# Editing a nanobody against Nematocida MAD1

The target was MAD1, a spindle assembly checkpoint component from Nematocida, and the sequence used may cover only one domain. The binding site spanned helices, strands and loops, mixing hydrophobic side chains with charges of both signs.

Target sequence: MDRREIDELNKKMSSTIDLVGNIFGYEVKLIGNNRLAIRSLYAFDEDDVFIITVTKNGMQLDMNDYLKKFEKERKLYLDGAKSLGAFLSAVTLSLFEKNTFQ

Starting nanobody (VHH), the binder: QVQLQESGGGLVQAGGSLRLSCAGSGRTYGISRMAWFRQAPGKEREFVSSINLLNGVAVYRDSVKGRFTIARDNAANAVYLQMNSLKPEDTAVYYCAAQRVIDWEYYWGQGTQVTVSS

The predicted pose of the binder on its target:
């Protein structure tokens, strides 16, 4: 691939990540070694980030200080329902309510 | 790379208002949001507000919520911070920043001084 093709692919990839993030309410970046950082559009602190580790056996959220703040949502949607999508949606609603209501 | 130019800083009395502007030029694709940070002497740079450039979602530091409003003008590649009910503790250099989609790194402006006297 020449430089022009690489630049166009990078532009398309950046645009796709931006659009998907705005549709589902989360920004995503690779942080190396099969790990993803994901951050809600409603989060403001640079440490308000979930870390996902991807292995050949699946995906799992790393227990970090931010994830610990969502114990209710974890128990209901991760432990109970076993749904990352439901958990992330619940977090979005919780953060939206805080950002909208004082 | 994108280049950012802030304007609108100055000296104002407590209770007053200022409007900061940030104009972006150069390469503007691949930026997810524009933000304002501030830094008072001897303190770490702190987040003030951000706005997502695609959907307009704004986020505010708790201490400025209700007093500051961020707005975007995508056609002008510009972001504004309306600062009302200013307090002496709002005194700082205010920086405009653009955050990259791919790695969340920031491009920074030069900063504009805001001084609020009692």
């Amino acid at each position: 691939m020449d430089r022009r093709e690489i630049d166009e692919l990078n532009k398309k990839m950046s645009s796709t990540i931006d659009l998907v993030g705005n549709i589902f309410g989360y920004e995503v970046k690779l942080i190396g070694n099969n790990r993803l950082a994901i951050r809600s559009l409603y989060a403001f602190d640079e440490d308000d980030v979930f870390i996902i580790t991807v292995t050949k056996n699946g995906m799992q959220l790393d227990m970090n200080d931010y994830l610990k703040k969502f114990e209710k949502e974890r128990k209901l949607y991760l432990d109970g329902a076993k749904s990352l999508g439901a958990f992330l949606s619940a977090v979005t609603l919780s953060l939206f309510e805080k950002n909208t209501f004082q | 790379q994108v280049q950012l130019q802030e304007s609108g800083g100055g000296l104002v009395q407590a209770g007053g208002s200022l409007r900061l502007s940030c104009a972006g030029s150069g390469r503007t694709y691949g930026i997810s949001r524009m933000a304002w940070f501030r830094q008072a002497p001897g303190k770490e740079r702190e987040f003030v507000s951000s706005i997502n450039l695609l959907n307009g979602v704004a986020v505010y530091r708790d201490s400025v919520k209700g007093r500051f409003t961020i707005a975007r003008d995508n056609a002008a590649n510009a972001v504004y911070l309306q600062m009302n009910s200013l307090k002496p503790e709002d005194t700082a250099v205010y920086y405009c920043a653009a955050q990259r989609v791919i790695d969340w790194e920031y491009y920074w402006g030069q900063g504009t001084q805001v001084t609020v006297s009692s």

Residues are numbered sequentially along each chain, without an antibody numbering scheme. All structures and binding changes here came from a computational model's assessment of predicted interfaces, and none was measured.

The starting binder used all three of its complementarity-determining region (CDR) loops. CDR1 reached target Lys11 and Glu27, CDR2 lay against target Asn22 and Tyr42, and CDR3 touched both a helix and the strands. Each step edited the running best and was compared with it.

## Step 1: p.Trp104Ser

With p.Trp104Ser in CDR3, the nanobody was predicted to bind far more weakly. The tryptophan had rested against target Glu27, Val28, Lys29, Ala37, Ile38, Arg39 and Val49, mostly strand residues. Serine is too small to cover that surface, which probably explains why no reliable complex emerged. Trp104 stayed.

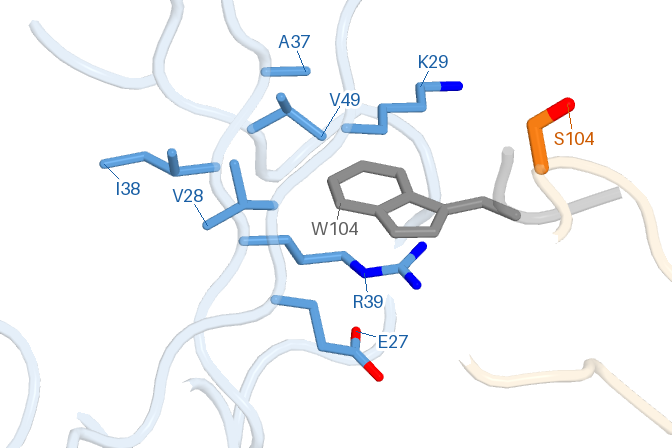
The p.Trp104Ser variant on the earlier pose near target Glu27 to Lys29 and Ala37 to Arg39, with the old side chain gray, the new one orange and target residues blue. Each close-up shows one of several predicted models, with close polar atoms joined by dashes; some don't hold up in repeat predictions, and the text doesn't count them.

## Step 2: p.Val57Ile

The CDR2 edit p.Val57Ile was expected to enhance affinity. Valine had touched target Tyr42, and isoleucine, one carbon larger, also reached target Leu41, plausibly burying more hydrophobic surface. Elsewhere, binder Lys65 gained contact with target Gln102. This design became the running best.

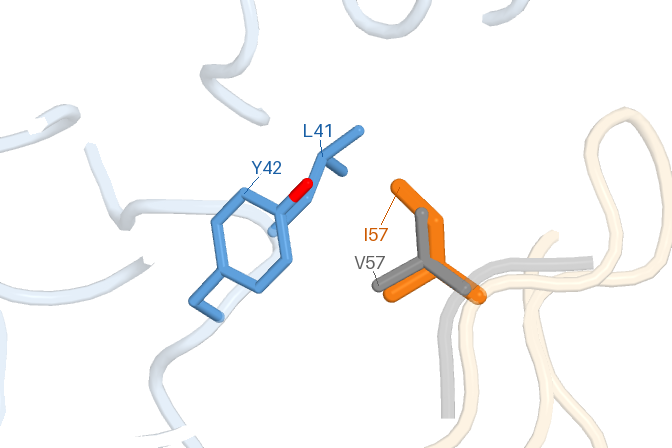
The p.Val57Ile edit beside target Leu41 and Tyr42.

## Step 3: p.Arg33Asp and p.Ile102Trp

Predicted affinity fell sharply when p.Arg33Asp in CDR1 was paired with p.Ile102Trp in CDR3. The arginine had formed a salt bridge with target Glu27, despite lying near the like-charged target Arg39, and the isoleucine had touched target Met13. Aspartate might repel Glu27, and tryptophan might crowd the helix. The variant had no dependable pose and the two effects could not be separated. Both edits were dropped.

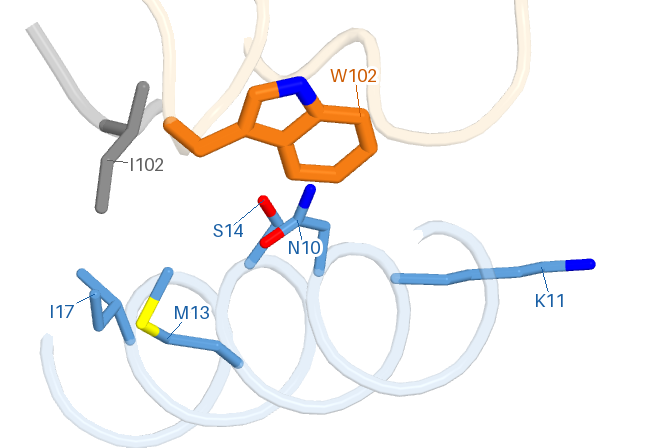
The p.Ile102Trp edit, overlaid on the earlier pose, near target Met13, Ser14 and Ile17.

## Step 4: p.Asn55Ser, p.Ile102Met and p.Glu105Asp

Together, p.Asn55Ser in CDR2 and p.Ile102Met and p.Glu105Asp in CDR3 were computed to be favorable. Serine preserved the hydrogen bond to target Asn22, and neither acid at binder position 105 made a lasting contact. Methionine traded target Met13 for Ile17 and Val28, its flexible chain spanning helix and strand. That was the most visible change, but no edit was tested alone. All three were carried forward.

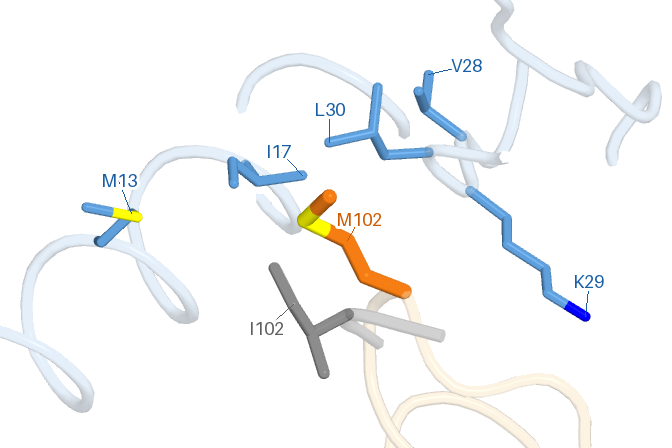
The p.Ile102Met edit among target Met13, Ile17, Val28 and Leu30.

## Step 5: p.Ser32Arg

The CDR1 edit p.Ser32Arg was expected to reduce affinity. Serine had only grazed target Asp18 and Glu27, whereas arginine lay against Asp18 and formed a salt bridge with it. Binder Arg33 also gained contact with target Arg39, and binder Asn52 a hydrogen bond to Glu27.

However, binder Leu54 and Val101 lost their respective contacts with target Asp18 and Ile17, and binder Ser55 lost its hydrogen bond to target Asn22. The new charge pair apparently cost more in neighboring contacts than it supplied, so Ser32 remained.

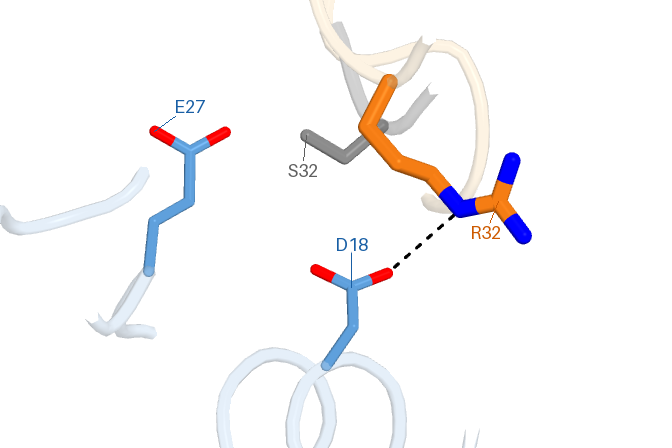
The p.Ser32Arg edit beside target Asp18 and Glu27.

## Step 6: p.Trp104Asp

After p.Trp104Asp in CDR3, predicted affinity dropped steeply. The broad ring contact with the target's strands gave way to a complex that could not be placed with confidence. Although target Lys29 and Arg39 offered positive charges, a short acid seemed no substitute for the ring's surface. The edit was discarded.

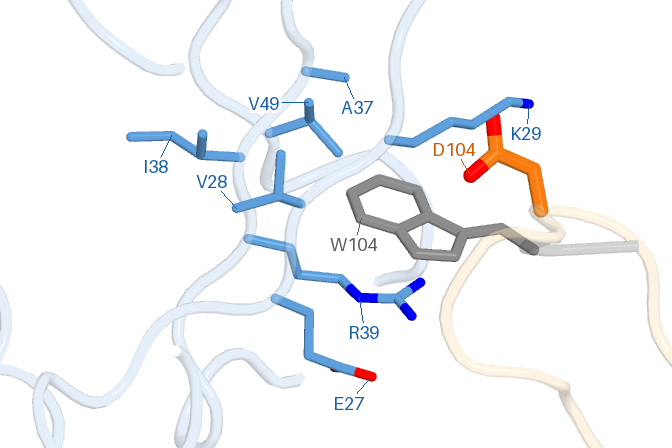
The p.Trp104Asp variant on the earlier pose, with target Glu27, Lys29, Arg39 and Val49.

## Step 7: p.Ile57Phe

Introducing p.Ile57Phe in CDR2 was computed to be unfavorable. Phenylalanine kept the contacts with target Leu41 and Tyr42 and added target Asn99, but binder Lys65 lost a hydrogen bond to the backbone of target Lys98. The larger ring may have shifted the surrounding interface. Ile57 was retained.

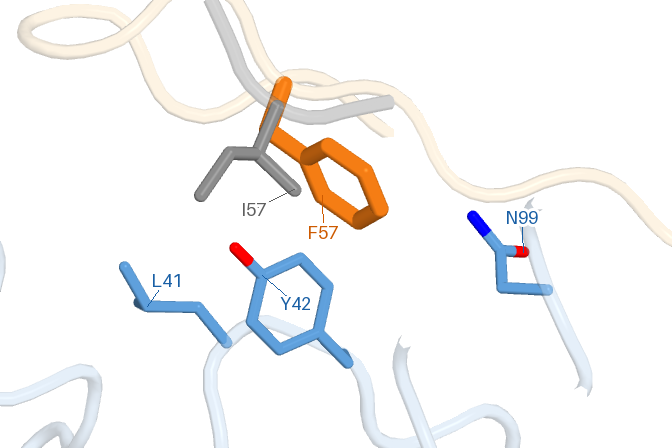
The p.Ile57Phe edit against target Leu41, Tyr42 and Asn99.

## Step 8: p.Arg33Asn and p.Ala58Val

A variant carrying p.Arg33Asn in CDR1 and p.Ala58Val in CDR2 was predicted to bind much more weakly, and its pose was uncertain. Asparagine removed the charge near target Arg39, but also any chance of a salt bridge with target Glu27. Branched valine might have disturbed the alanine's backbone hydrogen bond to target Asn99. Either edit could have been responsible, and neither was kept.

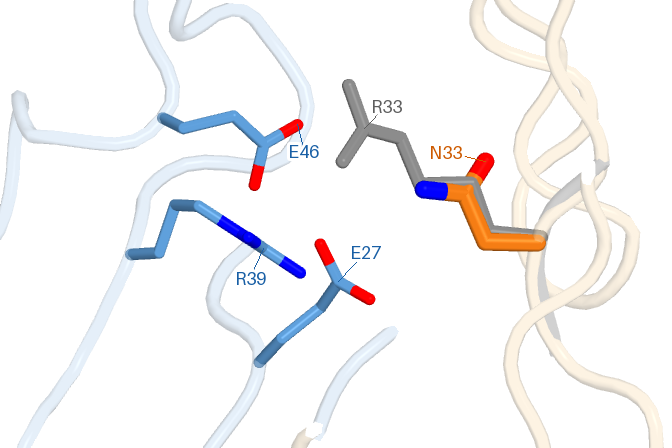
The p.Arg33Asn edit, overlaid on the earlier pose, near target Glu27, Arg39 and Glu46.

## Step 9: p.Ile57Val and p.Trp104Glu

Combining p.Ile57Val in CDR2 with p.Trp104Glu in CDR3 was expected to reduce affinity greatly. No trustworthy pose remained to show the earlier contacts with target Leu41, Tyr42 and the strands. Valine had been compatible with the starting interface, while replacing the tryptophan alone had abolished a reliable pose, so glutamate was the likelier cause. The running best was unchanged.

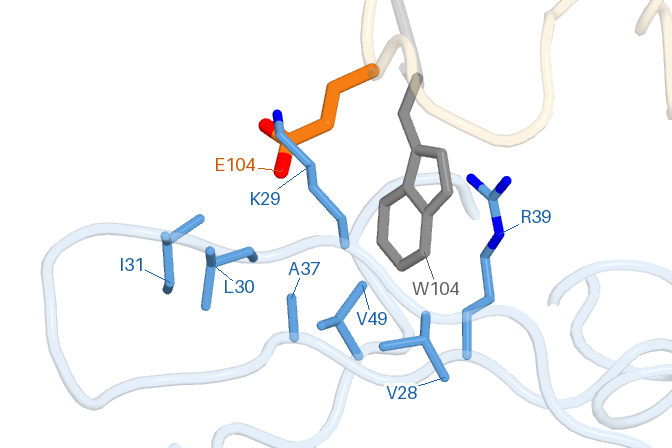
The p.Trp104Glu edit on the earlier pose, near target Val28, Lys29, Ala37, Arg39 and Val49.

## Step 10: p.Asn52Met

Predicted affinity rose with p.Asn52Met in CDR2. Asparagine had merely brushed target Asn22 and Leu41 in the running best, whereas methionine settled against Leu41. Replacing an underused polar group with a longer hydrophobic chain probably suited the leucine, which binder Ile57 also touched. Met52 was carried forward.

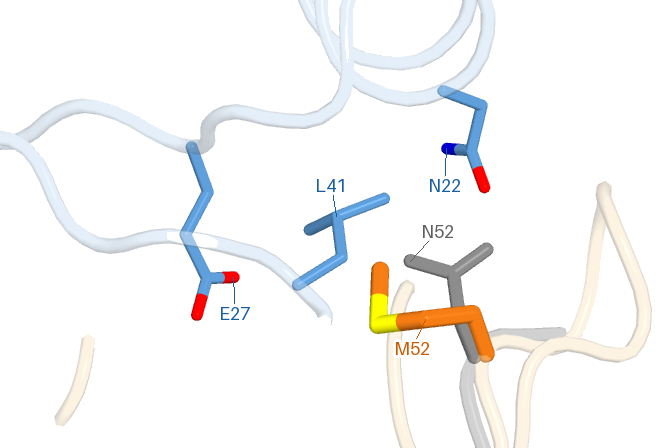
The p.Asn52Met edit near target Asn22, Glu27 and Leu41.

## Step 11: p.Arg33Lys and p.Tyr106Trp

With p.Arg33Lys in CDR1 and p.Tyr106Trp in CDR3, the nanobody was predicted to bind more tightly. Like arginine, lysine formed a salt bridge with target Glu27 and sat close to target Arg39. Tyrosine had hardly reached target Glu46, but tryptophan lay against it and made a hydrogen bond, for which its ring NH is a natural donor. This could explain the gain, although the edits were not tested separately. Both joined the running best.

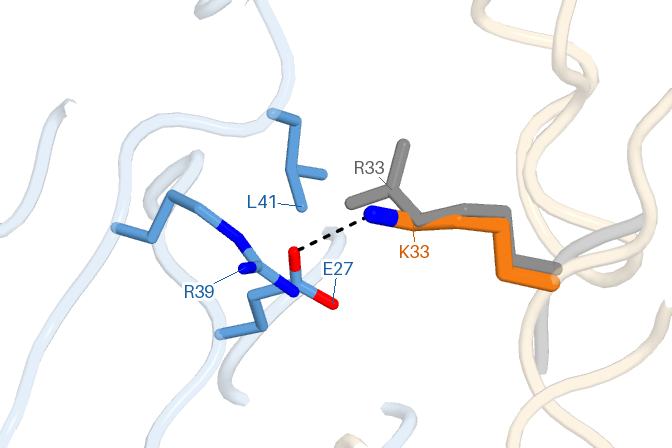
The p.Arg33Lys edit near target Glu27, Arg39 and Leu41.

## Step 12: p.Lys33Tyr

The CDR1 edit p.Lys33Tyr was computed to be strongly unfavorable. The salt bridge to target Glu27 was no longer possible, and the complex had no convincing pose. This single edit suggested that a flexible, positive side chain was worth having even beside target Arg39, though tyrosine's bulk may also have mattered. Lys33 stayed.

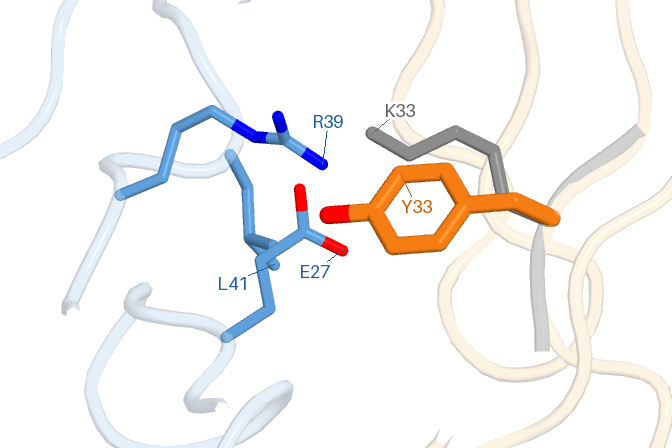
The p.Lys33Tyr variant on the earlier pose, near target Glu27, Arg39 and Leu41.

## Step 13: p.Val101Tyr

With p.Val101Tyr in CDR3, predicted affinity fell. Valine had sat against target Ile17 and Asp18. Tyrosine kept Asp18 but exchanged Ile17 for target Ser14 and Ser15, and binder Leu54 lost its own contact with Asp18. Giving up a hydrophobic partner for two small polar ones appeared to be a poor trade, and Val101 was retained.

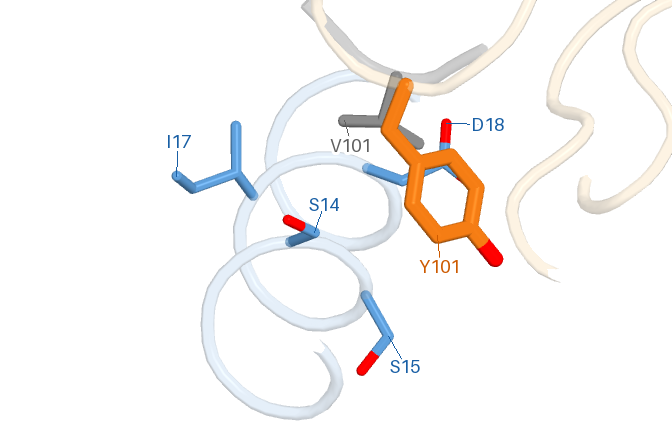
The p.Val101Tyr edit along target Ser14, Ser15, Ile17 and Asp18.

## Step 14: p.Leu54Phe and p.Met102Leu

The pairing of p.Leu54Phe in CDR2 and p.Met102Leu in CDR3 was predicted to weaken binding considerably. Phenylalanine held on to target Leu19 and Asn22 but lost Asp18. Methionine had by now been touching target Ile17, Val28 and Leu30, and the shorter leucine reached only Ile17. Both positions lost contacts, so neither could be singled out, and both edits were dropped.

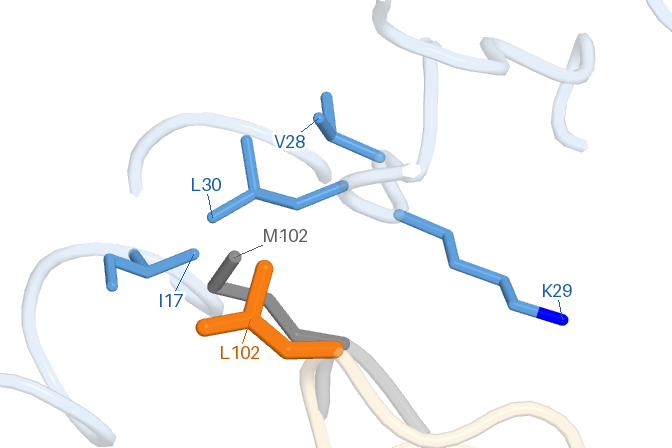
The p.Met102Leu edit near target Ile17, Val28 and Leu30.

## Step 15: p.Ile57Trp

The CDR2 edit p.Ile57Trp was expected to reduce affinity severely. Isoleucine's fit against target Leu41 and Tyr42 was replaced by an unreliable pose. Taken with valine and phenylalanine, this suggested a space that isoleucine filled well and aromatic rings overfilled. Ile57 remained.

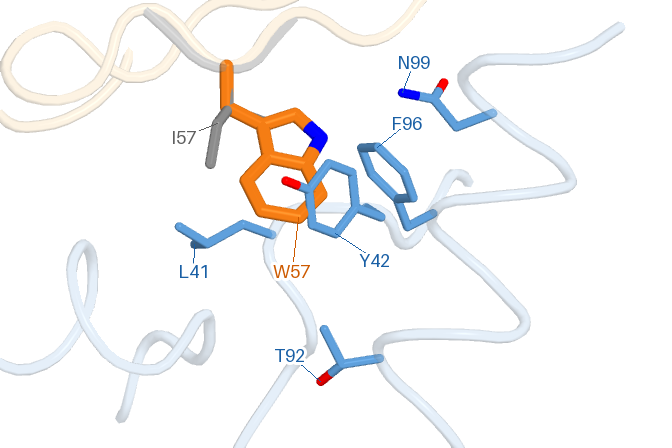
The p.Ile57Trp variant on the earlier pose, near target Leu41, Tyr42, Phe96 and Asn99.

## Step 16: p.Gln99Asp and p.Trp104Ile

Two CDR3 edits, p.Gln99Asp and p.Trp104Ile, were together computed to be highly unfavorable. The glutamine had hydrogen-bonded to target Arg39, and the tryptophan had covered the strands. Aspartate could in principle pair with Arg39, but no credible pose supported that. Isoleucine, though hydrophobic, probably lacked the ring's breadth. Their separate effects were unknown, and neither was kept.

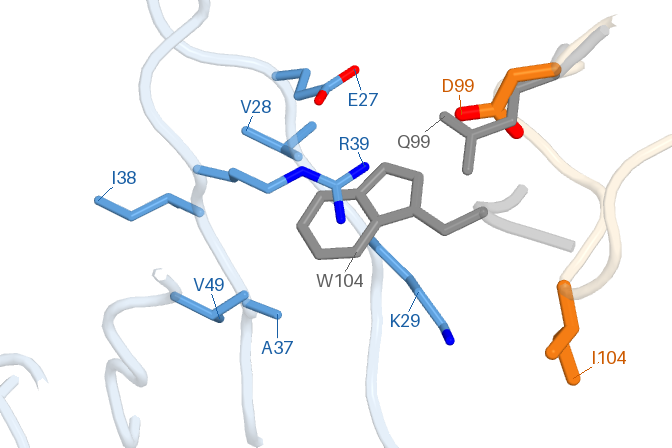
The p.Trp104Ile and p.Gln99Asp edits on the earlier pose, near target Glu27 to Lys29, Ala37 to Arg39 and Val49.

## Step 17: p.Leu54Ile

Predicted affinity was essentially unchanged by p.Leu54Ile in CDR2. Both isomers touched target Asp18, Leu19 and Asn22, suggesting that this spot tolerated a shift in branching at constant size. The running best kept Leu54.

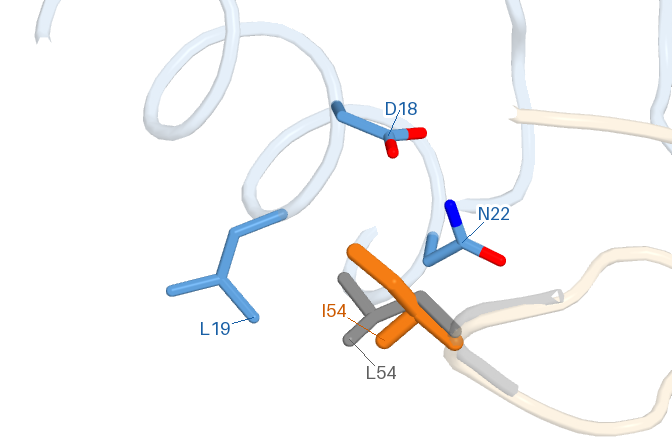
The p.Leu54Ile edit against target Asp18, Leu19 and Asn22.

## The best design

The best design was the one from step 11, carrying p.Arg33Lys, p.Asn52Met, p.Asn55Ser, p.Val57Ile, p.Ile102Met, p.Glu105Asp and p.Tyr106Trp. It was predicted to bind far more tightly than the starting nanobody, with a confidently modelled interface.

Final sequence: QVQLQESGGGLVQAGGSLRLSCAGSGRTYGISKMAWFRQAPGKEREFVSSIMLLSGIAVYRDSVKGRFTIARDNAANAVYLQMNSLKPEDTAVYYCAAQRVMDWDWYWGQGTQVTVSS

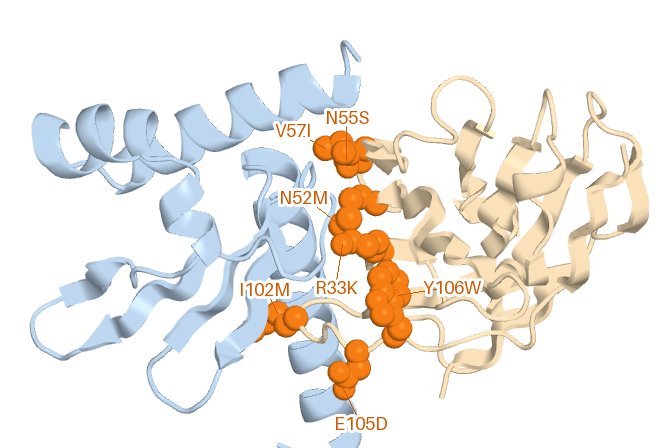
The whole final complex, with the target pale blue, the binder pale orange and side chains that differ from the start as orange spheres.

## What this target wants from a binder

The predictions favored a broad tryptophan at binder position 104, covering the target's strands, and lysine or arginine at position 33, facing target Glu27. Every variant that gave up either feature lost its reliable pose, though several carried a second edit.

Around these anchors, they favored medium-sized hydrophobic side chains: binder Met52 and Ile57 at target Leu41, leucine or isoleucine at binder position 54 by target Leu19, and binder Val101 at target Ile17. Binder Met102, bridging helix and strand, and Trp106, bonding to target Glu46, also belonged to the best design, but were only introduced alongside other edits.

That design also retained hydrogen bonds from binder Ser55, Ala58 and Gln99 to target Asn22, Asn99 and Arg39, respectively. Binder Phe47, Val59 and Arg61 lay against target Phe44, an untested patch.

The predictions disfavored aromatic rings at binder positions 33, 57 and 101, smaller or acidic replacements at 104, and arginine at 32, where a new salt bridge came at the expense of neighboring contacts.